Side-chain swaps in a minibinder for organic hydroperoxide resistance protein

Target, from Aeromicrobium phragmitis: MPTGLGRASIVGTSHDERFPVPEKIVYTASVTSTGDGRNGHVRSADGLIDTDVRAPQEMGGEGGATNPEQLFAAGYAACFHSALKATSKQHGVEIVDSAVTADVGIGPKEGGGFELAVTLNVELGGGISQEDGQRAVEAAHEVCP

Starting binder, 63 residues: GLLYEEIFIDIDGIRIRIRIFRDPNDPNRLIIIIDLRPPSPEALMRYFLRLNARGYRLEFGQQ

A model of the two together, with the target as the first chain:
């Protein structure tokens, strides 16, 4: 359900710190895109990402290389998979033989522009019960205390 | 338990549907399909970055 209470404005002085500076950064990933973006190349400072980028054929591109959707999907799948395992452990659910597939879809939307649709396919092995699987996913989304 | 369950939630403005199945080809495997419908690319990116930061906090105790 949307909205509980309409936004209660606790208006004091607005604290616009103009441009807050983080107190401590311990890791920064750096990736450079060159060429024409979706028709170009991306390279990380440490060289662990170093690949051509081509728009998918379904969008009118050449295909045959990765694309922003695929790169985002890789990060999202890995990130969600780690969060799932960490939060489930915190809630007493053991995750074994797991895999996360992220489908990141893009398509035209009514009225112009594009819409995004993301699906995560989570596979949990080890005979895990439906209740434990549900608890694990809910914990990963922070829906359970 | 249930062979199929459907749950709807809203997190950070993103509509989420969770469907839970027992794999008909492998009874030891549970399959969970999570559909996300963000209101904008920015909302999805913000959620992703927050999820990643939370994961670090839980795994390494980062505050």
């Amino acid at each position: 359900m949307p909205t509980g209470l309409g936004r209660a404005s606790i208006v004091g002085t607005s604290h616009d710190e103009r441009f807050p500076v983080p107190e401590k950064i311990v890791y920064t990933a750096s990736v450079t895109s060159t060429g024409d973006g979706r028709n170009g190349h991306v390279r990380s400072a440490d060289g662990l990402i170093d690949t051509d980028v081509r728009a998918p054929q379904e969008m009118g591109g050449e295909g045959g290389a990765t694309n922003p959707e695929q790169l985002f999907a890789a990060g999202y799948a890995a990130c969600f998979h780690s969060a799932l395992k960490a939060t489930s452990k915190q809630h007493g659910v053991e995750i074994v033989d797991s895999a996360v597939t992220a489908d990141v879809g893009i398509g035209p939307k009514e009225g112009g522009g594009f819409e995004l649709a993301v699906t995560l396919n989570v596979e949990l092995g080890g005979g895990i019960s439906q209740e434990d699987g549900q608890r694990a996913v809910e914990a990963a989304h922070e829906v359970c205390p | 338990g249930l062979l199929y369950e459907e749950i709807f939630i809203d997190i950070d403005g993103i509509r989420i549907r969770i469907r839970i199945f027992r794999d008909p080809n492998d009874p030891n495997r549970l399959i969970i399909i999570i559909d996300l419908r963000p209101p904008s690319p920015e909302a999805l990116m913000r959620y992703f970055l927050r999820l990643n930061a939370r994961g670090y906090r839980l795994e390494f105790g980062q505050q």

The site centres on the target's strand L116–L124, which pairs with the binder's third strand. The binder's helix lies along the target helix bearing F72, Y76 and C79, and its first two strands cover the helix bearing Q130, V137 and H141. All structures and binding outcomes here are computed, not measured. Every swap is made in the binder, on the best design so far.

Mutant 1 combines L2G, R22K and M45A. Binder L2 grazes target Q130, R22 hydrogen-bonds to the target's I128 backbone, and M45 rests on target F72. With these swaps, predicted binding is far weaker than for the start. No reliable complex emerges; lost cover over F72 is one possible cause.

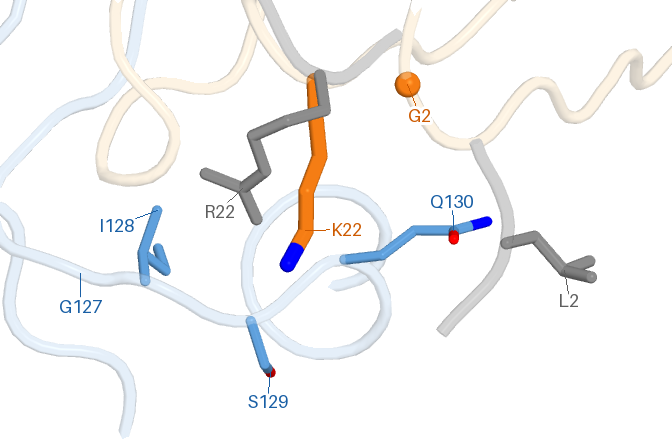
R22K and L2G near target I128 and Q130, with old side chains gray, new ones orange and target residues blue. Throughout, dashed lines are the polar contacts of just the one model drawn; the discussion ignores those that don't recur across predictions.

Mutant 2 carries I31Y and I34Q. Binder I31 only brushes the target strand, whereas I34 sits among target F80, L120, V137 and H141. The pair is predicted to disfavor binding strongly. The binder has no dependable placement, plausibly because a polar amide suits this largely hydrophobic pocket poorly.

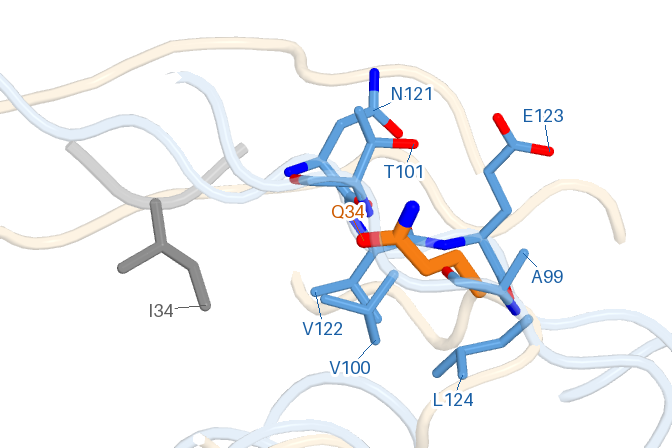
I34Q laid onto the earlier design's pose, with target A99–T101 and N121–L124.

Mutant 3 carries I20M and N28D. Binder I20 lies against target Q130 and Q134, and N28 shares a backbone hydrogen bond with target G127. The predicted result is better, and both swaps are kept. M20 retains the same partners, D28 settles closer against G127, and binder Y4 gains a hydrogen bond to target E138. A small change in seating may explain the gain.

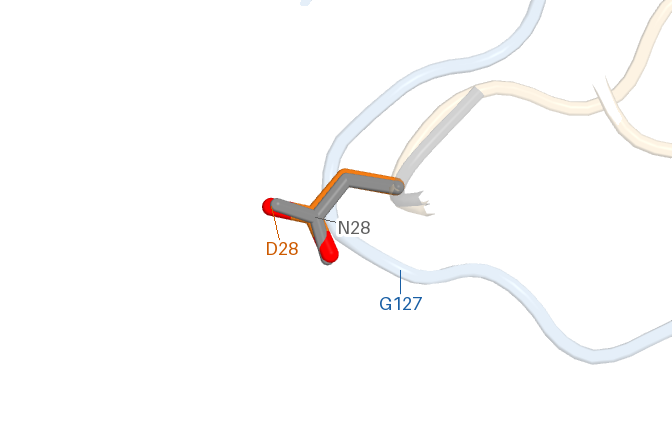
N28D beside target G127.

Mutant 4 introduces D28F and L30Y. Binder D28 is bonded to target G127, and L30, on the third strand, leans on target I128. Predicted binding is probably looser than for the best design so far. F28 loses the backbone bond, and Y30 shifts to target L124 and G133. The rings may be too bulky for this tight turn.

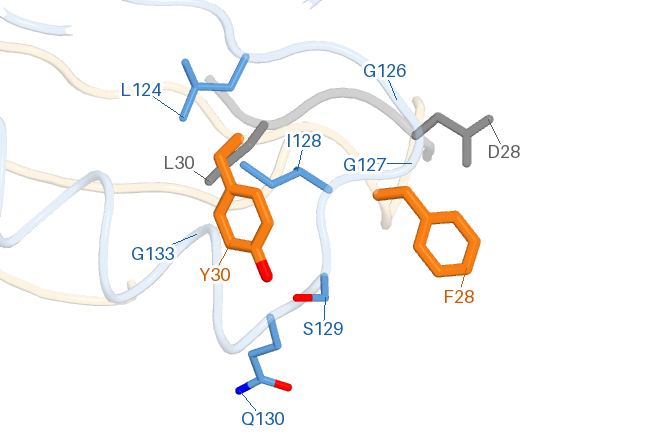
L30Y and D28F near target L124, G126–Q130 and G133.

Mutant 5 makes the helix swaps R50L and L58Y. Binder R50 has no lasting contact, while L58 touches target A86 and T87. The mutant is expected to rank below the best design so far. L50 stays unengaged and Y58 reaches target Q90 as well, so these contacts do not explain the decline.

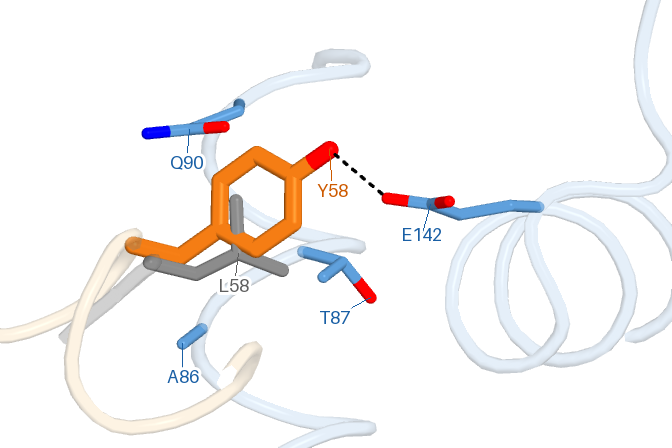
L58Y with target A86, T87, Q90 and E142.

Mutant 6 combines E6H, I31V and L36A. Binder E6 is near the like-charged target E138, I31 skims the target strand, and L36 nestles against target V118 and L120. With these in place, binding is expected to be weaker. A36 keeps its backbone bond but loses the side-chain packing, and binder R29 loses its salt bridge to target E123. These losses may outweigh the relief of charge repulsion.

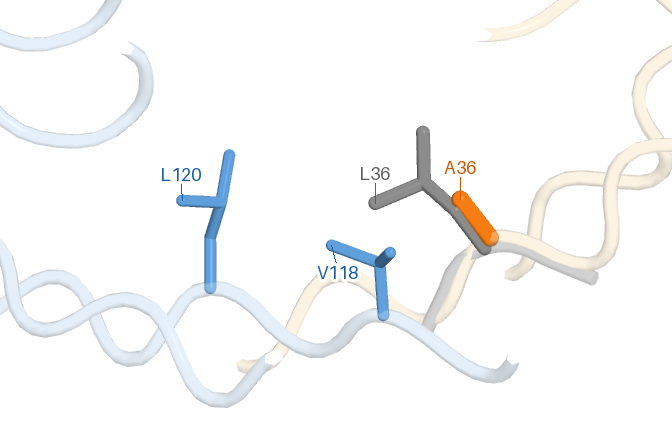
L36A beside target V118 and L120.

Mutant 7 carries R37N and R50Y. Binder R37 lies over target A117 and hydrogen-bonds to the target's V118 backbone; R50 has no regular partner. The swaps heavily disfavor predicted binding. No convincing arrangement is found, perhaps because asparagine is too short to do the arginine's job.

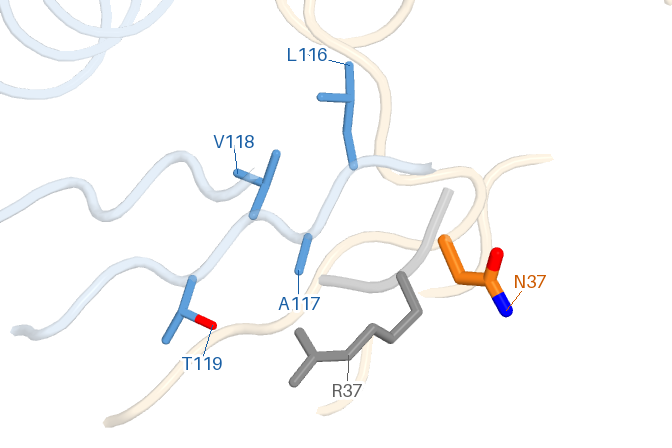
R37N along target L116–T119.

Mutant 8 pairs R22K with R29I. Binder R22 bonds to the target's I128 backbone, and R29 forms a salt bridge with target E123. The prediction is worse. K22 preserves its hydrogen bond, but I29 makes only glancing contact, which points to the lost charge pair as the likelier cause.

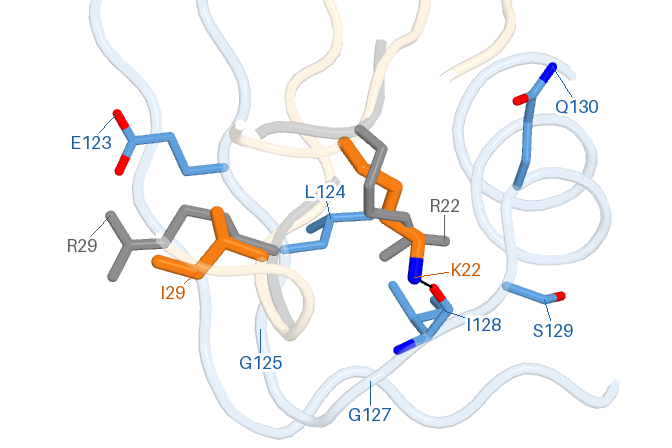
R29I and R22K near target E123–G125 and G127–Q130.

Mutant 9 combines D28K, L36M and L44V. Binder D28 adjoins target G127, L36 meets target V118 and L120, and the helix residue L44 contacts target Y76, L116 and V118. Binding is predicted to be much looser. The model gives no trustworthy complex; reshaping two hydrophobic side chains around V118 may spoil their shared fit.

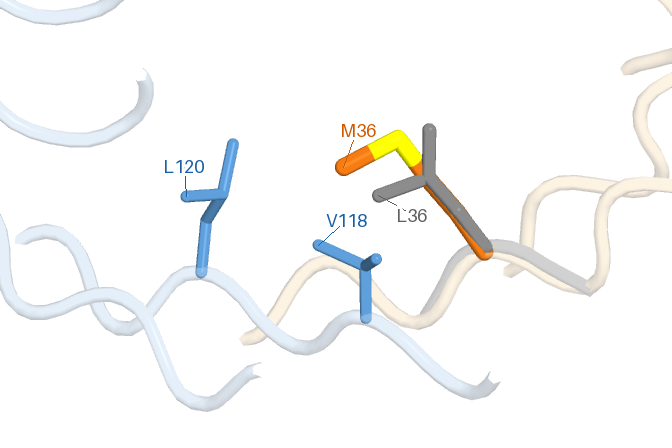
L36M beside target V118 and L120.

Mutant 10 carries I11W and I32M. Binder I11, in a loop, has no settled contact, while I32 pairs with the target's V122 backbone and touches target V137. The mutant is predicted to rank far below the best design so far. Its position is unresolved. Methionine may support the strand less well than β-branched isoleucine, or the tryptophan may crowd the loop.

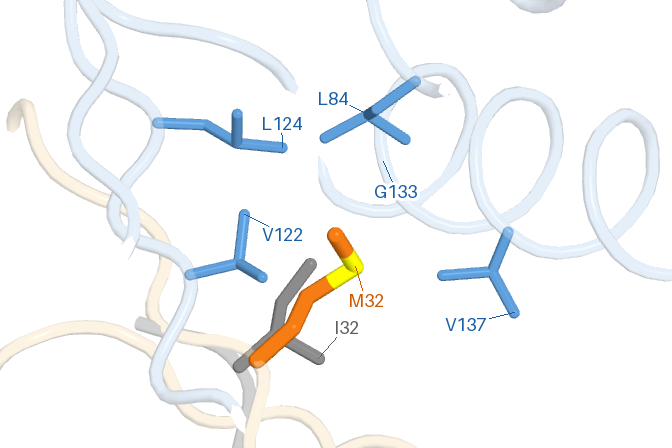
I32M among target L84, V122, L124, G133 and V137.

Mutant 11 introduces R29L and F48W. Binder R29 is salt-bridged to target E123, and F48 lies on target G75, Y76 and C79. With both swaps, modelled binding is weaker. W48 adds contact with target F72 and a hydrogen bond to the G75 backbone. L29 still touches E123 but cannot pair with its charge, a loss that may exceed anything the larger ring gains.

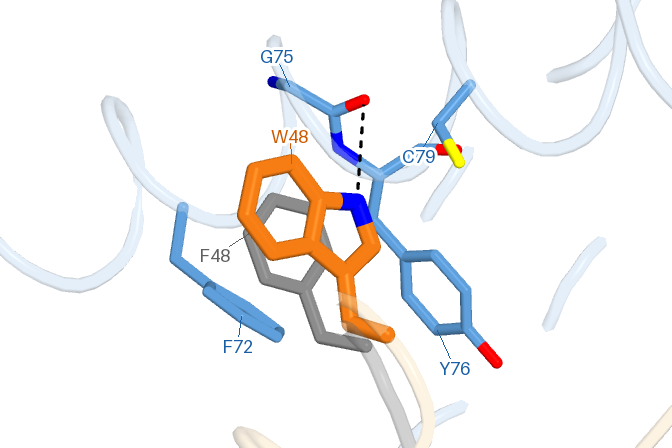
F48W against target F72, G75, Y76 and C79.

Mutant 12 makes L51A and R54F. Binder L51 fits against target C79, F80 and A83; R54 bonds to the target backbone at A139 and A140 and touches E142. Together the swaps are predicted to disfavor binding. A51 scarcely reaches the surface, and F54 trades hydrogen bonds for contact with target V143. The space left by the leucine is a plausible cost.

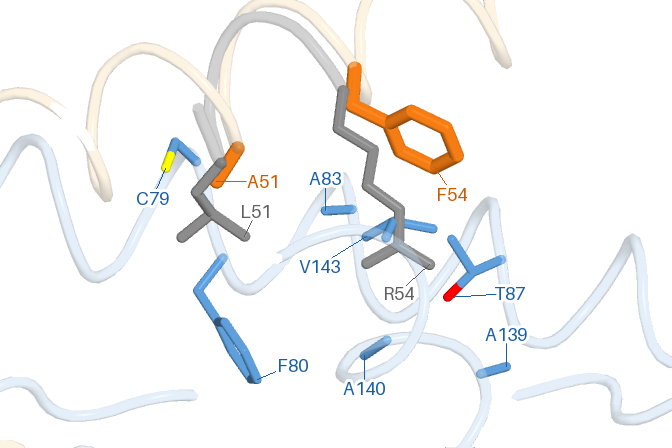
R54F and L51A near target C79, F80, A83, T87, A139, A140 and V143.

Mutant 13 carries I11V and L30M. Binder I11 is unengaged, and L30 pairs with the target's L124 backbone while touching I128. The computed outcome is worse. Both new residues behave like the old ones. Binder L3 and Y4 lose hydrogen bonds to the target, but the link to these swaps is unclear.

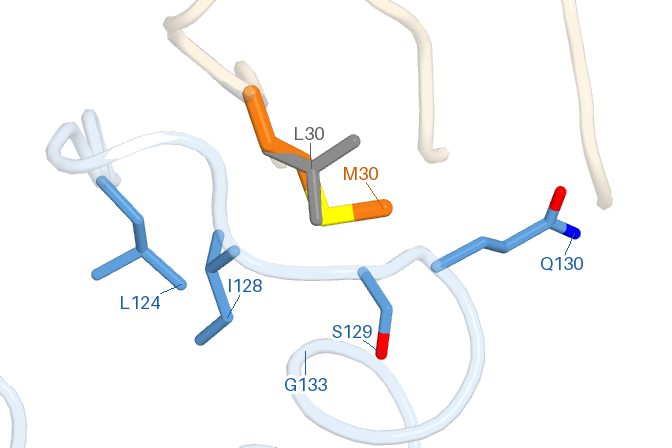
L30M near target L124, I128–Q130 and G133.

Mutant 14 combines E6R, Y47H and R54L. Binder E6 sits near the acidic target E138, Y47 hydrogen-bonds to target H141, and R54 to the target's A139 and A140 backbone. Binding is predicted to be much tighter, and all three swaps are carried forward. R6 removes the like-charge pairing, though it only grazes E138. H47 bonds to target Y76, and L54 rests on target T87. Less repulsion and a better-seated helix could both contribute.

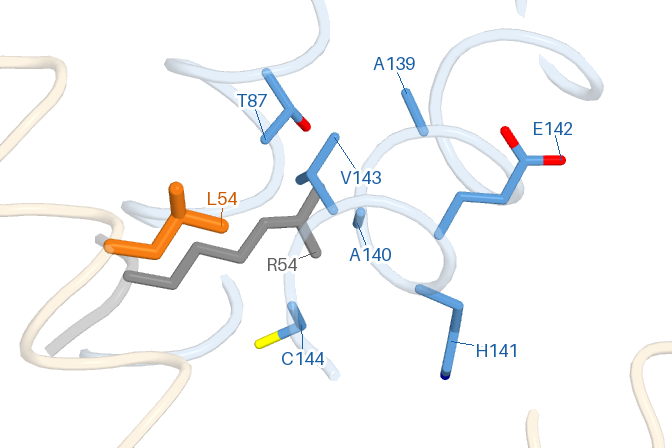
R54L with target T87 and A139–C144.

Mutant 15 carries R29H and L36R. Binder R29 now forms salt bridges with target D97 and E123, and L36 contacts target V118 and L120. The mutant is expected to rank far below the best design so far. H29 loses the salt bridges, R36 leaves L120 for target P145, and binder H47 loses its bond to target Y76. Removing charge from an acidic patch and adding it to a hydrophobic one may both hurt.

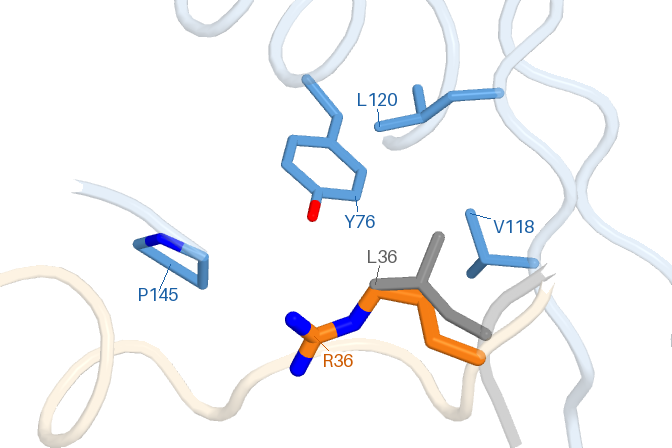
L36R among target Y76, V118, L120 and P145.

Mutant 16 combines L3F, I18R and F48I. Binder L3 touches target Q130, I18 touches target V137, and F48 spans target F72, G75, Y76 and C79. With these swaps, predicted binding is weaker. R18 gains a salt bridge to target E138, but F3 loses a backbone bond to Q130 and I48 no longer reaches G75 or C79. The flat ring probably covers this helix better.

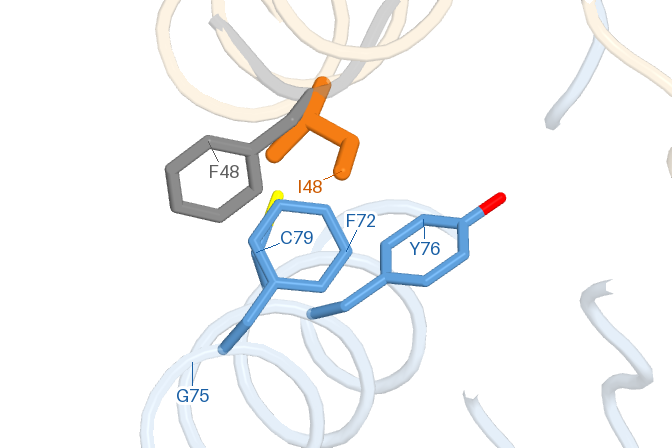
F48I against target F72, G75, Y76 and C79.

Mutant 17 makes N52L and E59K. Binder N52 touches target C79, while E59 has no persistent contact. The pair is predicted to favor binding, and both swaps stay. L52 keeps the contact with C79, whose nonpolar side chain may suit leucine better than an amide. K59 remains unengaged but could help offset the target's overall negative charge. Binder R6 and F8 also gain contact with target H141 and C144, respectively.

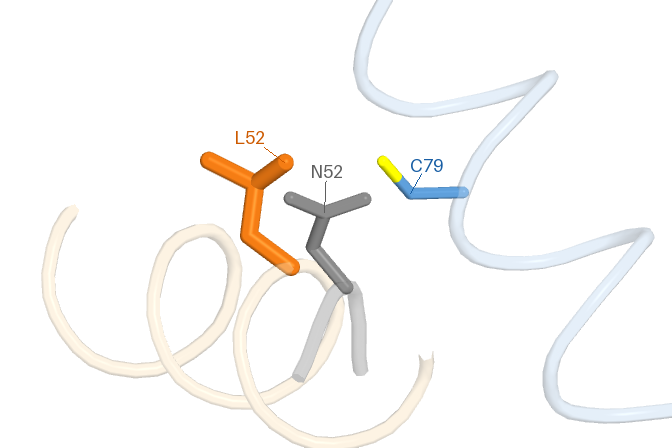
N52L beside target C79.

Mutant 18 carries M20L and R37W. Binder M20 now lies on target G133 and V137, and R37 on target A117. The prediction is far worse. L20 shifts to target Q134, W37 stays on A117, and binder I11 loses its hold on target P145. Methionine's reach or arginine's polar tip may be needed, but the pair does not show which.

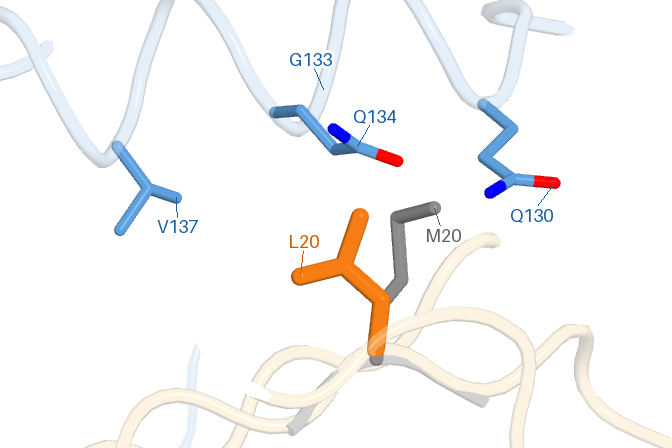
M20L near target Q130, G133, Q134 and V137.

The best design overall is mutant 17, predicted to bind far better than the start, with a confidently modelled interface. It carries E6R, I20M, N28D, Y47H, N52L, R54L and E59K.

Final binder: GLLYERIFIDIDGIRIRIRMFRDPNDPDRLIIIIDLRPPSPEALMRHFLRLLALGYRLKFGQQ

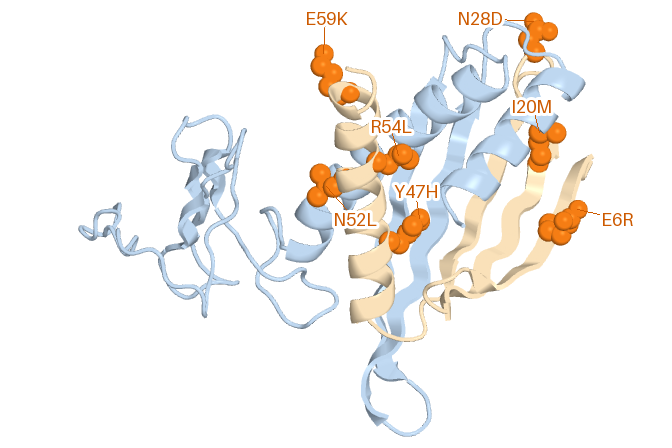
The final complex, with the target pale blue, the binder pale orange and side chains that differ from the start as orange spheres.

Because the swaps came in groups, the preferences at single positions are inferences. The predictions favor a binder strand paired with the target's V118–L124 backbone, with aliphatic side chains at binder L30, I32, I34 and L36. Flanking these, they favor arginine at binder 29, beside target D97 and E123, and at 37, over target A117. Binder M20 covers target G133 and V137.

Along the target's F72–A86 helix, the predictions favor a hydrophobic binder face of L44, M45, F48, L51, L52, L54 and L58, with H47 hydrogen-bonding to target Y76. They weigh against an acidic residue at binder 6 near target E138, polar or charged side chains at 34 and 36, smaller ones at 36, 48 and 51, bulky rings at 28 and 30, and loss of the charge at 29.